Side-chain changes in a nanobody designed against RteC

A phenylalanine at the start of a helix marked the chosen site on the RteC protein of Dysgonomonas, offering an aromatic face amid lysines and arginines. All structures and binding effects described here were computed, not measured, and may be mistaken.

Target sequence: MYCQKAIVVIGIELSLLEKHFCHPERFIKEQTLKSNLYVIPRSKDLGIVALVEIAESLFLSKGILNSEGKPASRKQIANIFELMFNVSFGDIYKKADEIYRRKPFNLTKALDALKFLLSKESRRRDEL

Starting nanobody: QVQLVESGGGLVQPGGSLRLSCAASGSDSDIMIMGWYRQAPGKQRELVAHIDYEGRTDYADSVKGRFTISRDNAKNTVYLQMNSLKPEDTAVYYCNEPPLFYDFDDDDYDEEDFSWGQGTQVTVSS

This is the structural model for those sequences.
């Protein structure tokens, strides 16, 4: 009984090792997913401030869930953006507070710019 | 590239009115935000008003209630209606387009990133 359980455990470990050595590219790909994308921090086009505004909006939606099925925190969402775009937000809670101190005209400036771009492309497609 | 052409400047008495126009043309004349700035002799250029594509506006305190910014998206033209003009409003008025993601709350901006018109002179004098 004890020897059979040990054989099964060793068999499982050998199978995992075989997957690793026989398919190294697939196994490495699963373990090392990373982005080669970035934004230029203080860009006049798209920059860190725009990404923070988008991340805050996703947080407010409550639609991004963690592993417990609950709405993800600002920090969890921000960490994924930082990973995706190879940037640092610094203190995300201070960055989020800065959004709400904006003058009314500027509150949703990045979302408004993105809406404008999408609407412009939609109009272009309607003319084809 | 966008080209901006101002018109409508001139000489007017205190209490008078003028209407400025700014026409956008060129390959990318579909503009998200347009603004009016002014520069008096010996002073730095200052914001007068912005308008976005959806018609939301923002004004400098010194002109609020007297000036009205508006736009006609079909003509790619922005207007500045200036009423109750004062001698202090005497300046060269410039229209512009900021970069799409520009931060209007950031005092540290680079004017070379904006597209500027040539300017139109407004003189308010008795």
């Amino acid at each position: 009984m004890y020897c059979q359980k040990a054989i099964v455990v060793i068999g499982i470990e050998l199978s995992l090792l075989e997957k690793h050595f026989c398919h190294p590219e697939r196994f490495i790909k699963e373990q090392t997913l990373k982005s080669n994308l970035y934004v230029i921090p203080r860009s006049k086009d798209l920059g860190i401030v725009a990404l923070v505004e988008i991340a805050e909006s996703l947080f407010l939606s409550k639609g991004i869930l963690n592993s417990e099925g609950k709405p993800a925190s600002r920090k969890q969402i921000a960490n994924i953006f930082e990973l995706m775009f190879n940037v640092s937000f610094g203190d995300i809670y201070k960055k989020a507070d800065e959004i709400y101190r904006r003058k009314p005209f500027n509150l949703t400036k990045a979302l408004d710019a993105l809406k404008f771009l999408l609407s412009k492309e939609s109009r272009r497609r309607d003319e084809l | 590239q966008v080209q901006l052409v101002e018109s409508g400047g001139g000489l007017v008495q205190p209490g008078g009115s003028l209407r400025l126009s700014c026409a956008a043309s060129g390959s990318d004349s579909d503009i998200m935000i347009m603004g009016w700035y002014r520069q008096a002799p010996g002073k730095q250029r200052e914001l007068v008003a912005h308008i976005d594509y959806e018609g939301r506006t923002d004004y400098a305190d010194s002109v609020k209630g007297r000036f009205t910014i508006s736009r006609d998206n079909a003509k790619n033209t922005v207007y500045l209606q200036m009423n109750s003009l004062k001698p202090e409003d005497t300046a060269v008025y410039y229209c512009n387009e900021p970069p799409l993601f520009y931060d209007f709350d950031d005092d540290d901006y680079d004017e070379e990133d904006f597209s500027w018109g040539q300017g139109t002179q407004v003189t308010v004098s008795s």

Both chains are numbered sequentially, without an antibody numbering scheme. The nanobody's CDR2 surrounded that phenylalanine, the target's Phe105, while CDR1 met the target's Phe116 and CDR3 lay between a loop and a helix. Every change below was made in the nanobody, and the residues it touched belong to the target. Each mutant was built on, and compared with, the best design so far.

(1) M32V altered a CDR1 methionine that lay against the target's Asp112 and Phe116. The change was predicted to be harmful and was dropped. Valine reached only Phe116, and its short, branched side chain probably filled the space less well.

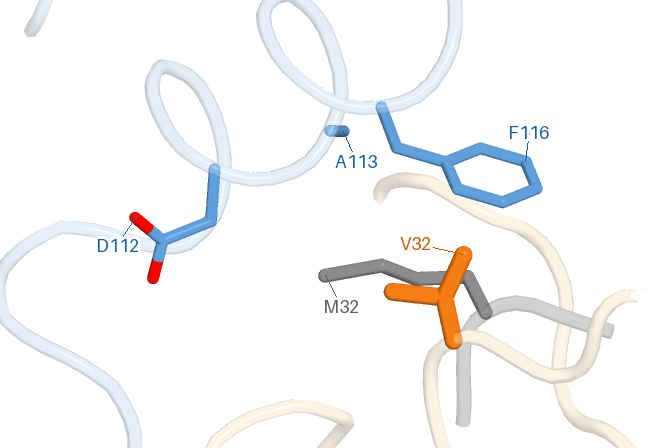
M32V beside target Asp112, Ala113 and Phe116, with the old side chain gray, the new one orange and target residues blue. Only one of the repeated predictions is pictured each time, with dashes for its possible hydrogen bonds; the discussion ignores those that don't recur across predictions.

(2) D30Q replaced a CDR1 aspartate that touched the target's Phe116 and formed a salt bridge with Arg123. It was predicted to be harmless, though no improvement, and Asp30 stayed. Glutamine hydrogen-bonded to Arg123, suggesting that a neutral polar partner could suffice.

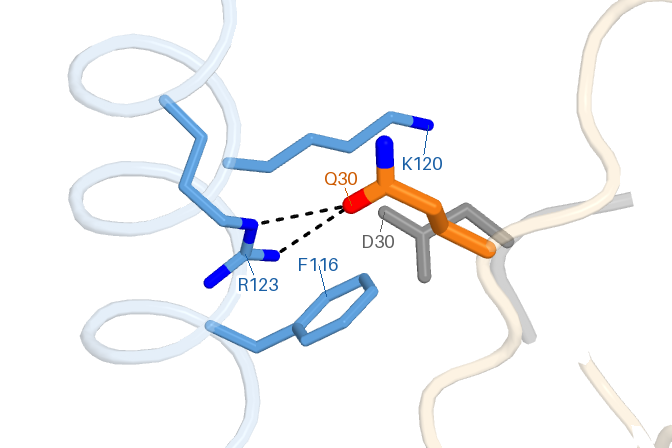
D30Q with target Phe116, Lys120 and Arg123.

(3) F101W enlarged the CDR3 ring seated in a pocket formed by the target's Asp45, Leu46, Ala50, Ala110, Ala113 and Leu114. The prediction was essentially unchanged, so phenylalanine was retained. Tryptophan kept these neighbours and added a backbone hydrogen bond to Lys109, while the nanobody's Asp103 lost its salt bridge to that lysine. The pocket apparently accepted either ring.

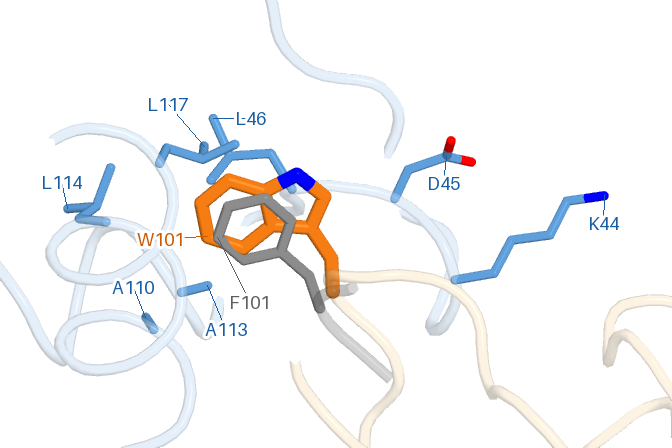
F101W among target Leu46, Ala110, Ala113 and Leu114.

(4) M32L was combined with D52E in CDR2. Met32 had touched the target's Asp112 and Phe116, and Asp52 had rested on Phe105, near the like charge of Asp112. The pair was predicted to be helpful and became the best design so far. Leucine contacted Ala113 and Phe116, whereas glutamate kept the aspartate's surroundings. A better hydrophobic fit was plausible, but neither change was tried alone.

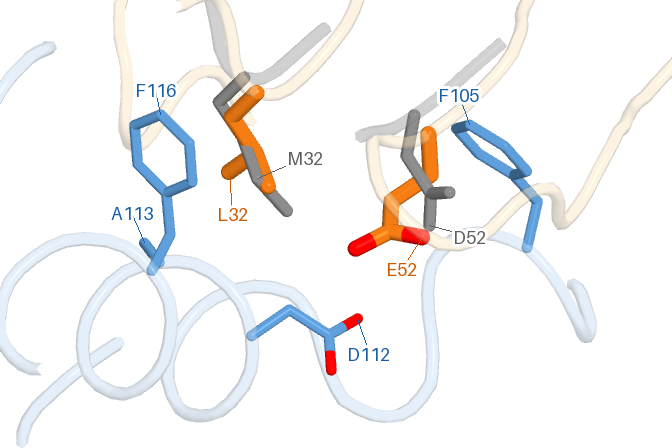
M32L and D52E with target Phe105, Asp112, Ala113 and Phe116.

(5) I51L and Y53F altered CDR2, where Ile51 grazed the target's Phe105 and Tyr53 leaned on Phe116. Together they were predicted to be very harmful and were discarded. The complex could no longer be modelled with confidence, leaving no contacts to explain why such conservative changes cost so much.

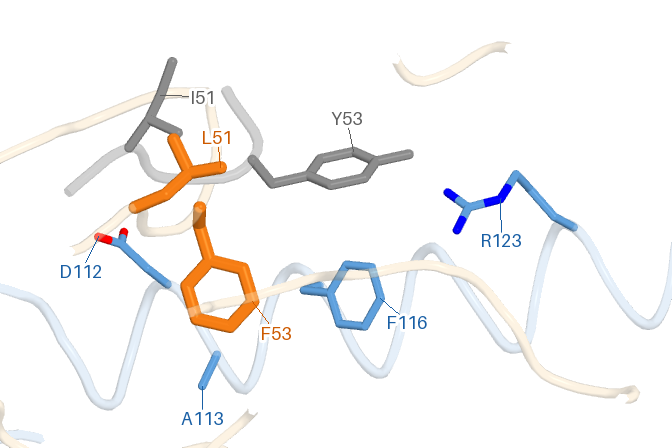
Y53F and I51L, shown with target Asp112, Ala113, Phe116 and Arg123.

(6) D58F and D103P removed a CDR2 aspartate lying on the target's Phe105 and a CDR3 aspartate salt-bridged to Lys109. This mutant, predicted to be harmful, was set aside. Phe58 still met Phe105, and Pro103 touched Asn106 instead of Lys109. Losing acidic groups beside a basic surface, or stiffening the loop, could have been responsible.

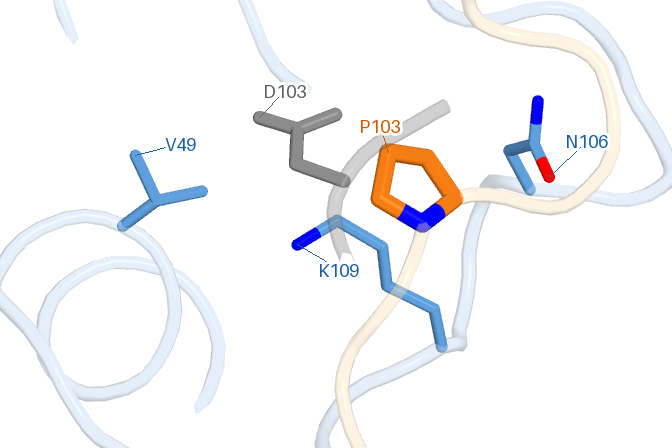
D103P with target Val49, Asn106 and Lys109.

(7) F101W returned alongside D113I. Phe101 occupied its pocket, and the nanobody's Asp113 formed a salt bridge with the target's Lys44. The combination was predicted to be harmful and was not kept. Tryptophan again filled the pocket, while isoleucine touched Lys44 without pairing with its charge. Since F101W had been tolerated earlier, the lost salt bridge was the likelier cause.

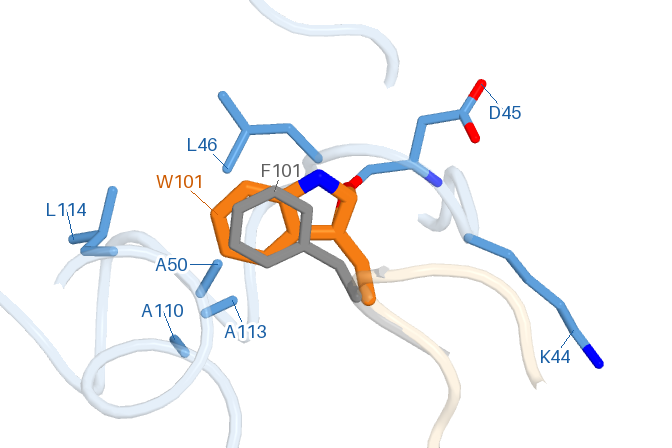
F101W with target Lys44, Asp45, Leu46, Ala113 and Leu114.

(8) D58E lengthened the acid on the target's Phe105, and Y102N replaced a CDR3 tyrosine that only brushed Lys44 and Lys109. Predicted to be helpful, both were carried forward. Glu58 added a salt bridge to Lys103, and Asn102 lay loosely by Val49 and Lys109. The nanobody's Asp103 left Lys109 for Arg42, hinting that CDR3 had rearranged.

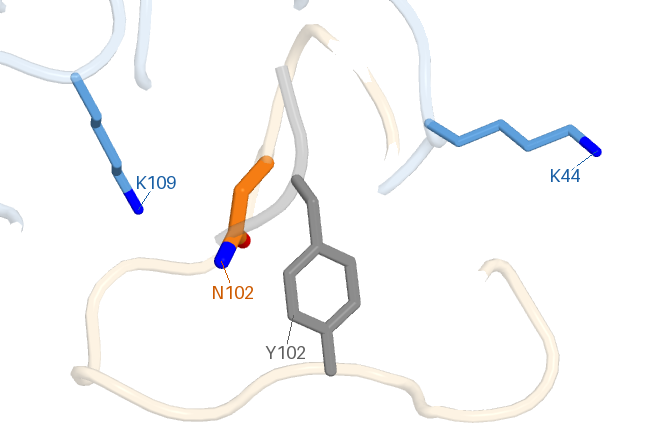
Y102N with target Lys44 and Lys109.

(9) E58D shortened the glutamate that touched the target's Phe105 and paired with Lys103. The reversal was predicted to be harmless, and Glu58 remained. Aspartate kept only the Phe105 contact. The salt bridge therefore seemed dispensable, pointing to Y102N as the main source of the preceding gain.

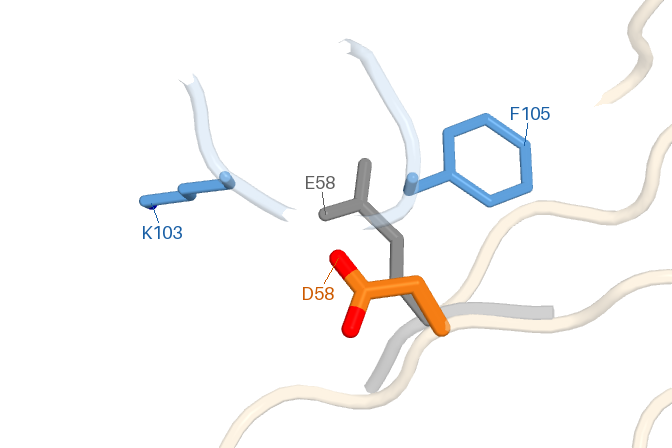
E58D with target Lys103 and Phe105.

(10) I51Y was paired with D107W. Ile51 had little contact with the target's Phe105, whereas Asp107 in CDR3 lay against Arg102 and Lys103 and hydrogen-bonded to Asn106 and the Lys103 backbone. The pair was predicted to be severely harmful and was abandoned. Tyr51 found no stable partner, and Trp107 merely grazed Asn106. The lost polar network probably mattered, although tyrosine might also have distorted CDR2.

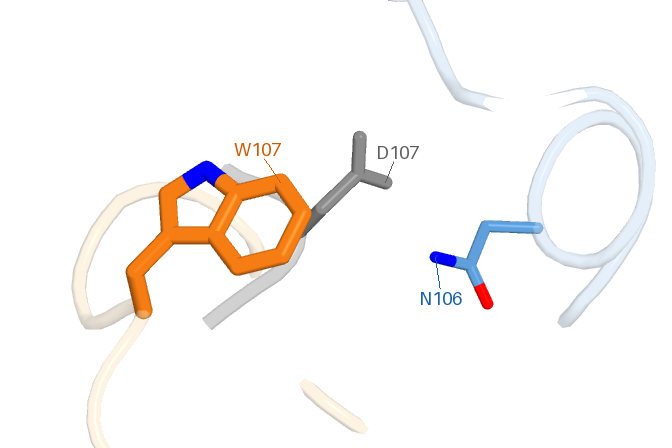
D107W near target Asn106, with the old binder laid onto the new pose.

(11) D105N neutralized a CDR3 aspartate that now paired with the target's Lys95 but sat near the like-charged Glu98. The change was predicted to be harmless, with no gain to carry forward. Asparagine hydrogen-bonded to Glu98 and Arg102, so losing an attraction and a repulsion together may have balanced out.

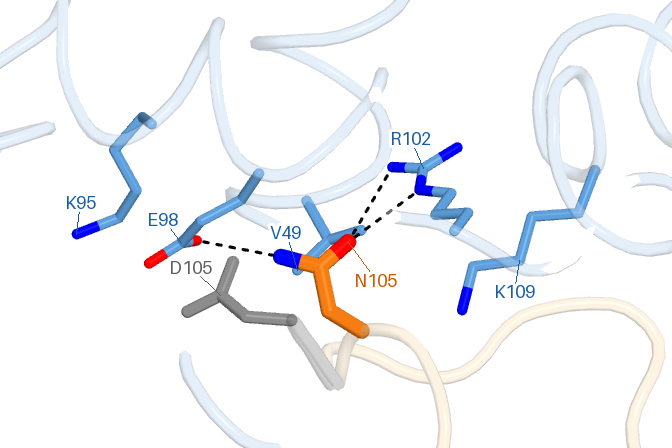
D105N with target Lys95, Glu98 and Arg102.

(12) D105P replaced the same aspartate beside the target's Lys95 and Glu98. Proline was predicted to be helpful, and this mutant became the best design so far. It rested on Val49, while the nanobody's Phe104 and Asp113 both gained contact with Ser43. Because removing the charge had not been enough, the benefit probably came from nonpolar contact or a more constrained loop.

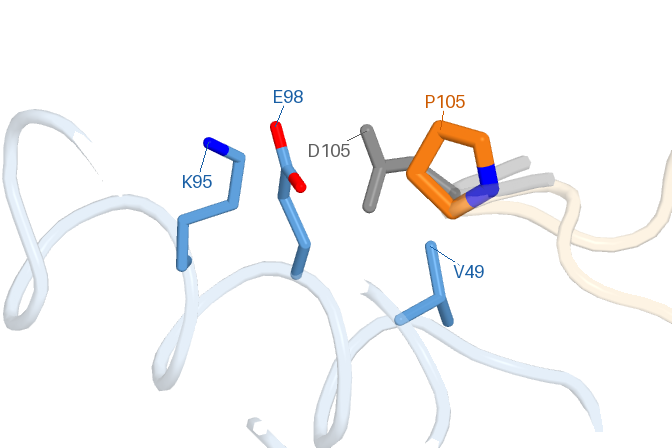
D105P with target Val49, Lys95 and Glu98.

(13) D107N converted the aspartate by the target's Arg102, Lys103 and Asn106 into its amide. The change was predicted to be harmful, so Asp107 stayed. Asparagine preserved the hydrogen bonds but lost touch with Arg102, and the new Ser43 contacts disappeared. Negative charge apparently mattered in this basic patch.

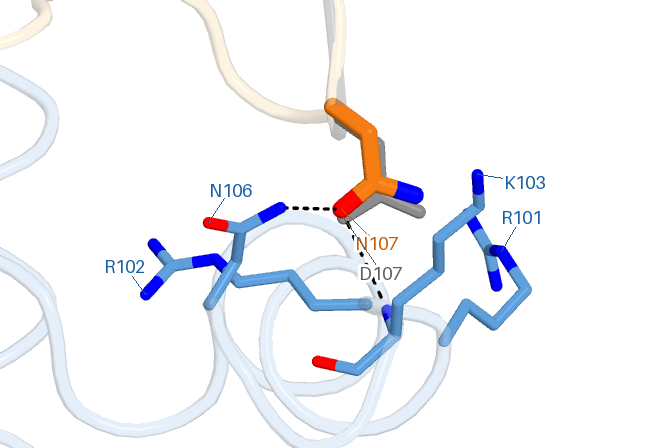
D107N with target Arg101, Arg102, Lys103 and Asn106.

(14) E54I and D107Q replaced a CDR2 glutamate salt-bridged to the target's Lys115 and the aspartate bonded to Lys103 and Asn106. The mutant was predicted to be strongly harmful and was rejected. Isoleucine scarcely reached Lys115, and glutamine held no lasting contact. This fitted a need for aspartate at position 107, though the share due to E54I was unknown.

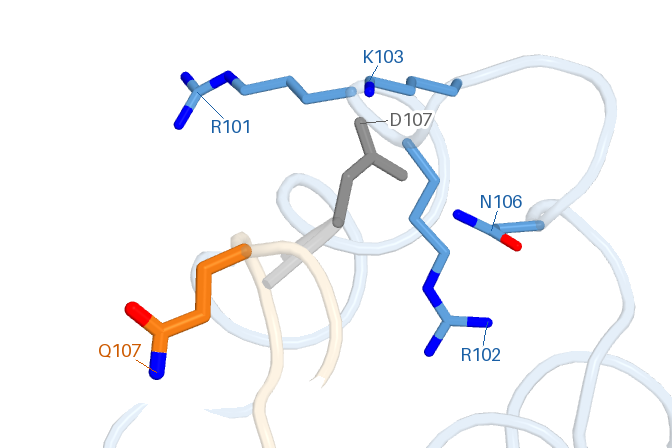
D107Q with target Arg101, Arg102, Lys103 and Asn106.

(15) F101S and F104Y changed CDR3, where Phe101 touched the target's Asp45, Leu46, Ala113, Leu114 and Leu117, and Phe104 met Ser43 and bonded through its backbone to Lys109. The two were predicted to be very harmful, and neither was adopted. Serine reached only Lys44 and Asp45, while tyrosine shifted to Arg42. Emptying the hydrophobic pocket was the likely cause.

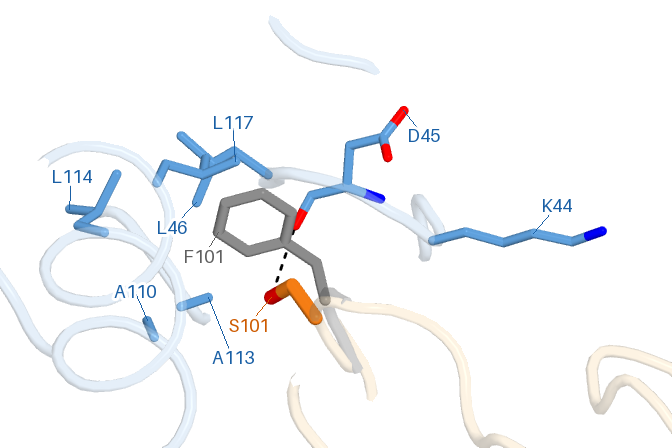
F101S with target Asp45, Leu46, Ala113, Leu114 and Leu117.

(16) F104Y alone added a hydroxyl to the residue contacting the target's Ser43 and Lys109. It was predicted to be harmless but offered no advantage, and Phe104 stayed. Tyrosine kept the same contacts, which implicated F101S in the preceding loss.

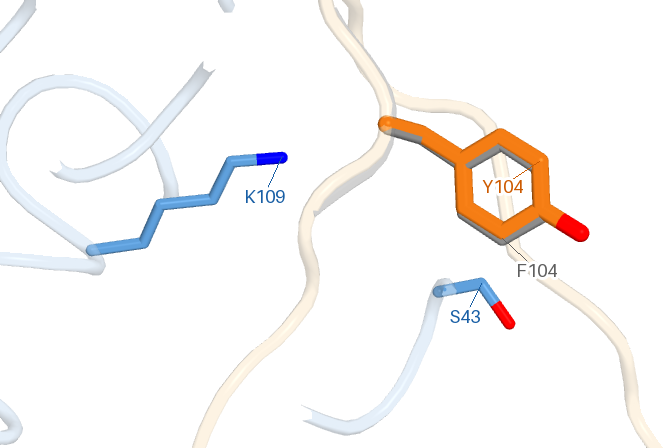
F104Y with target Ser43 and Lys109.

The best design overall was mutant 12, carrying M32L, D52E, D58E, Y102N and D105P. It was predicted to bind far better than the starting nanobody, with a confidently modelled interface.

Final nanobody: QVQLVESGGGLVQPGGSLRLSCAASGSDSDILIMGWYRQAPGKQRELVAHIEYEGRTEYADSVKGRFTISRDNAKNTVYLQMNSLKPEDTAVYYCNEPPLFNDFPDDDYDEEDFSWGQGTQVTVSS

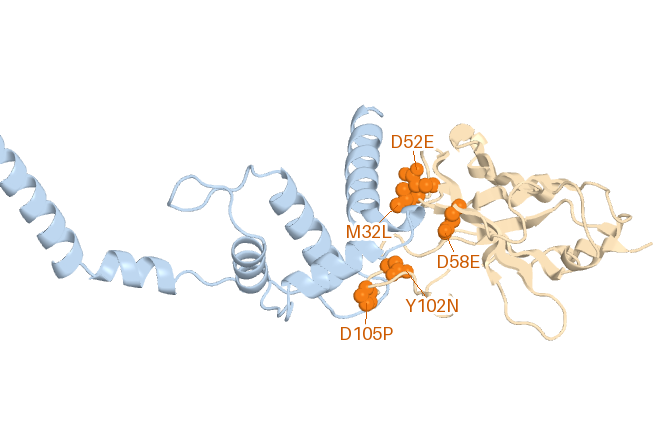
The final complex, with the target pale blue, the nanobody pale orange and side chains that differ from the start as orange spheres.

The predictions favored a binder with a large aromatic at position 101, filling the pocket by the target's Leu46, Ala113, Leu114 and Leu117, and an aspartate at 107 facing Arg102, Lys103 and Asn106. They also favored proline at 105 against the target's Val49 and asparagine at 102 beside Lys109. With less certainty, they supported leucine at 32 against the target's Phe116, together with Glu52 on Phe105, and acids at 54 and 113 paired with Lys115 and Lys44. The nanobody's Asp103, which finally hydrogen-bonded to the target's backbone from Gly47 to Ala50, also appeared worth keeping. Positions 30, 58 and 104 tolerated similar side chains. The changes to avoid were a small polar residue at 101, a neutral one at 107 and valine at 32, with caution warranted at Ile51 and Tyr53, which were altered only in pairs of changes predicted to be very harmful.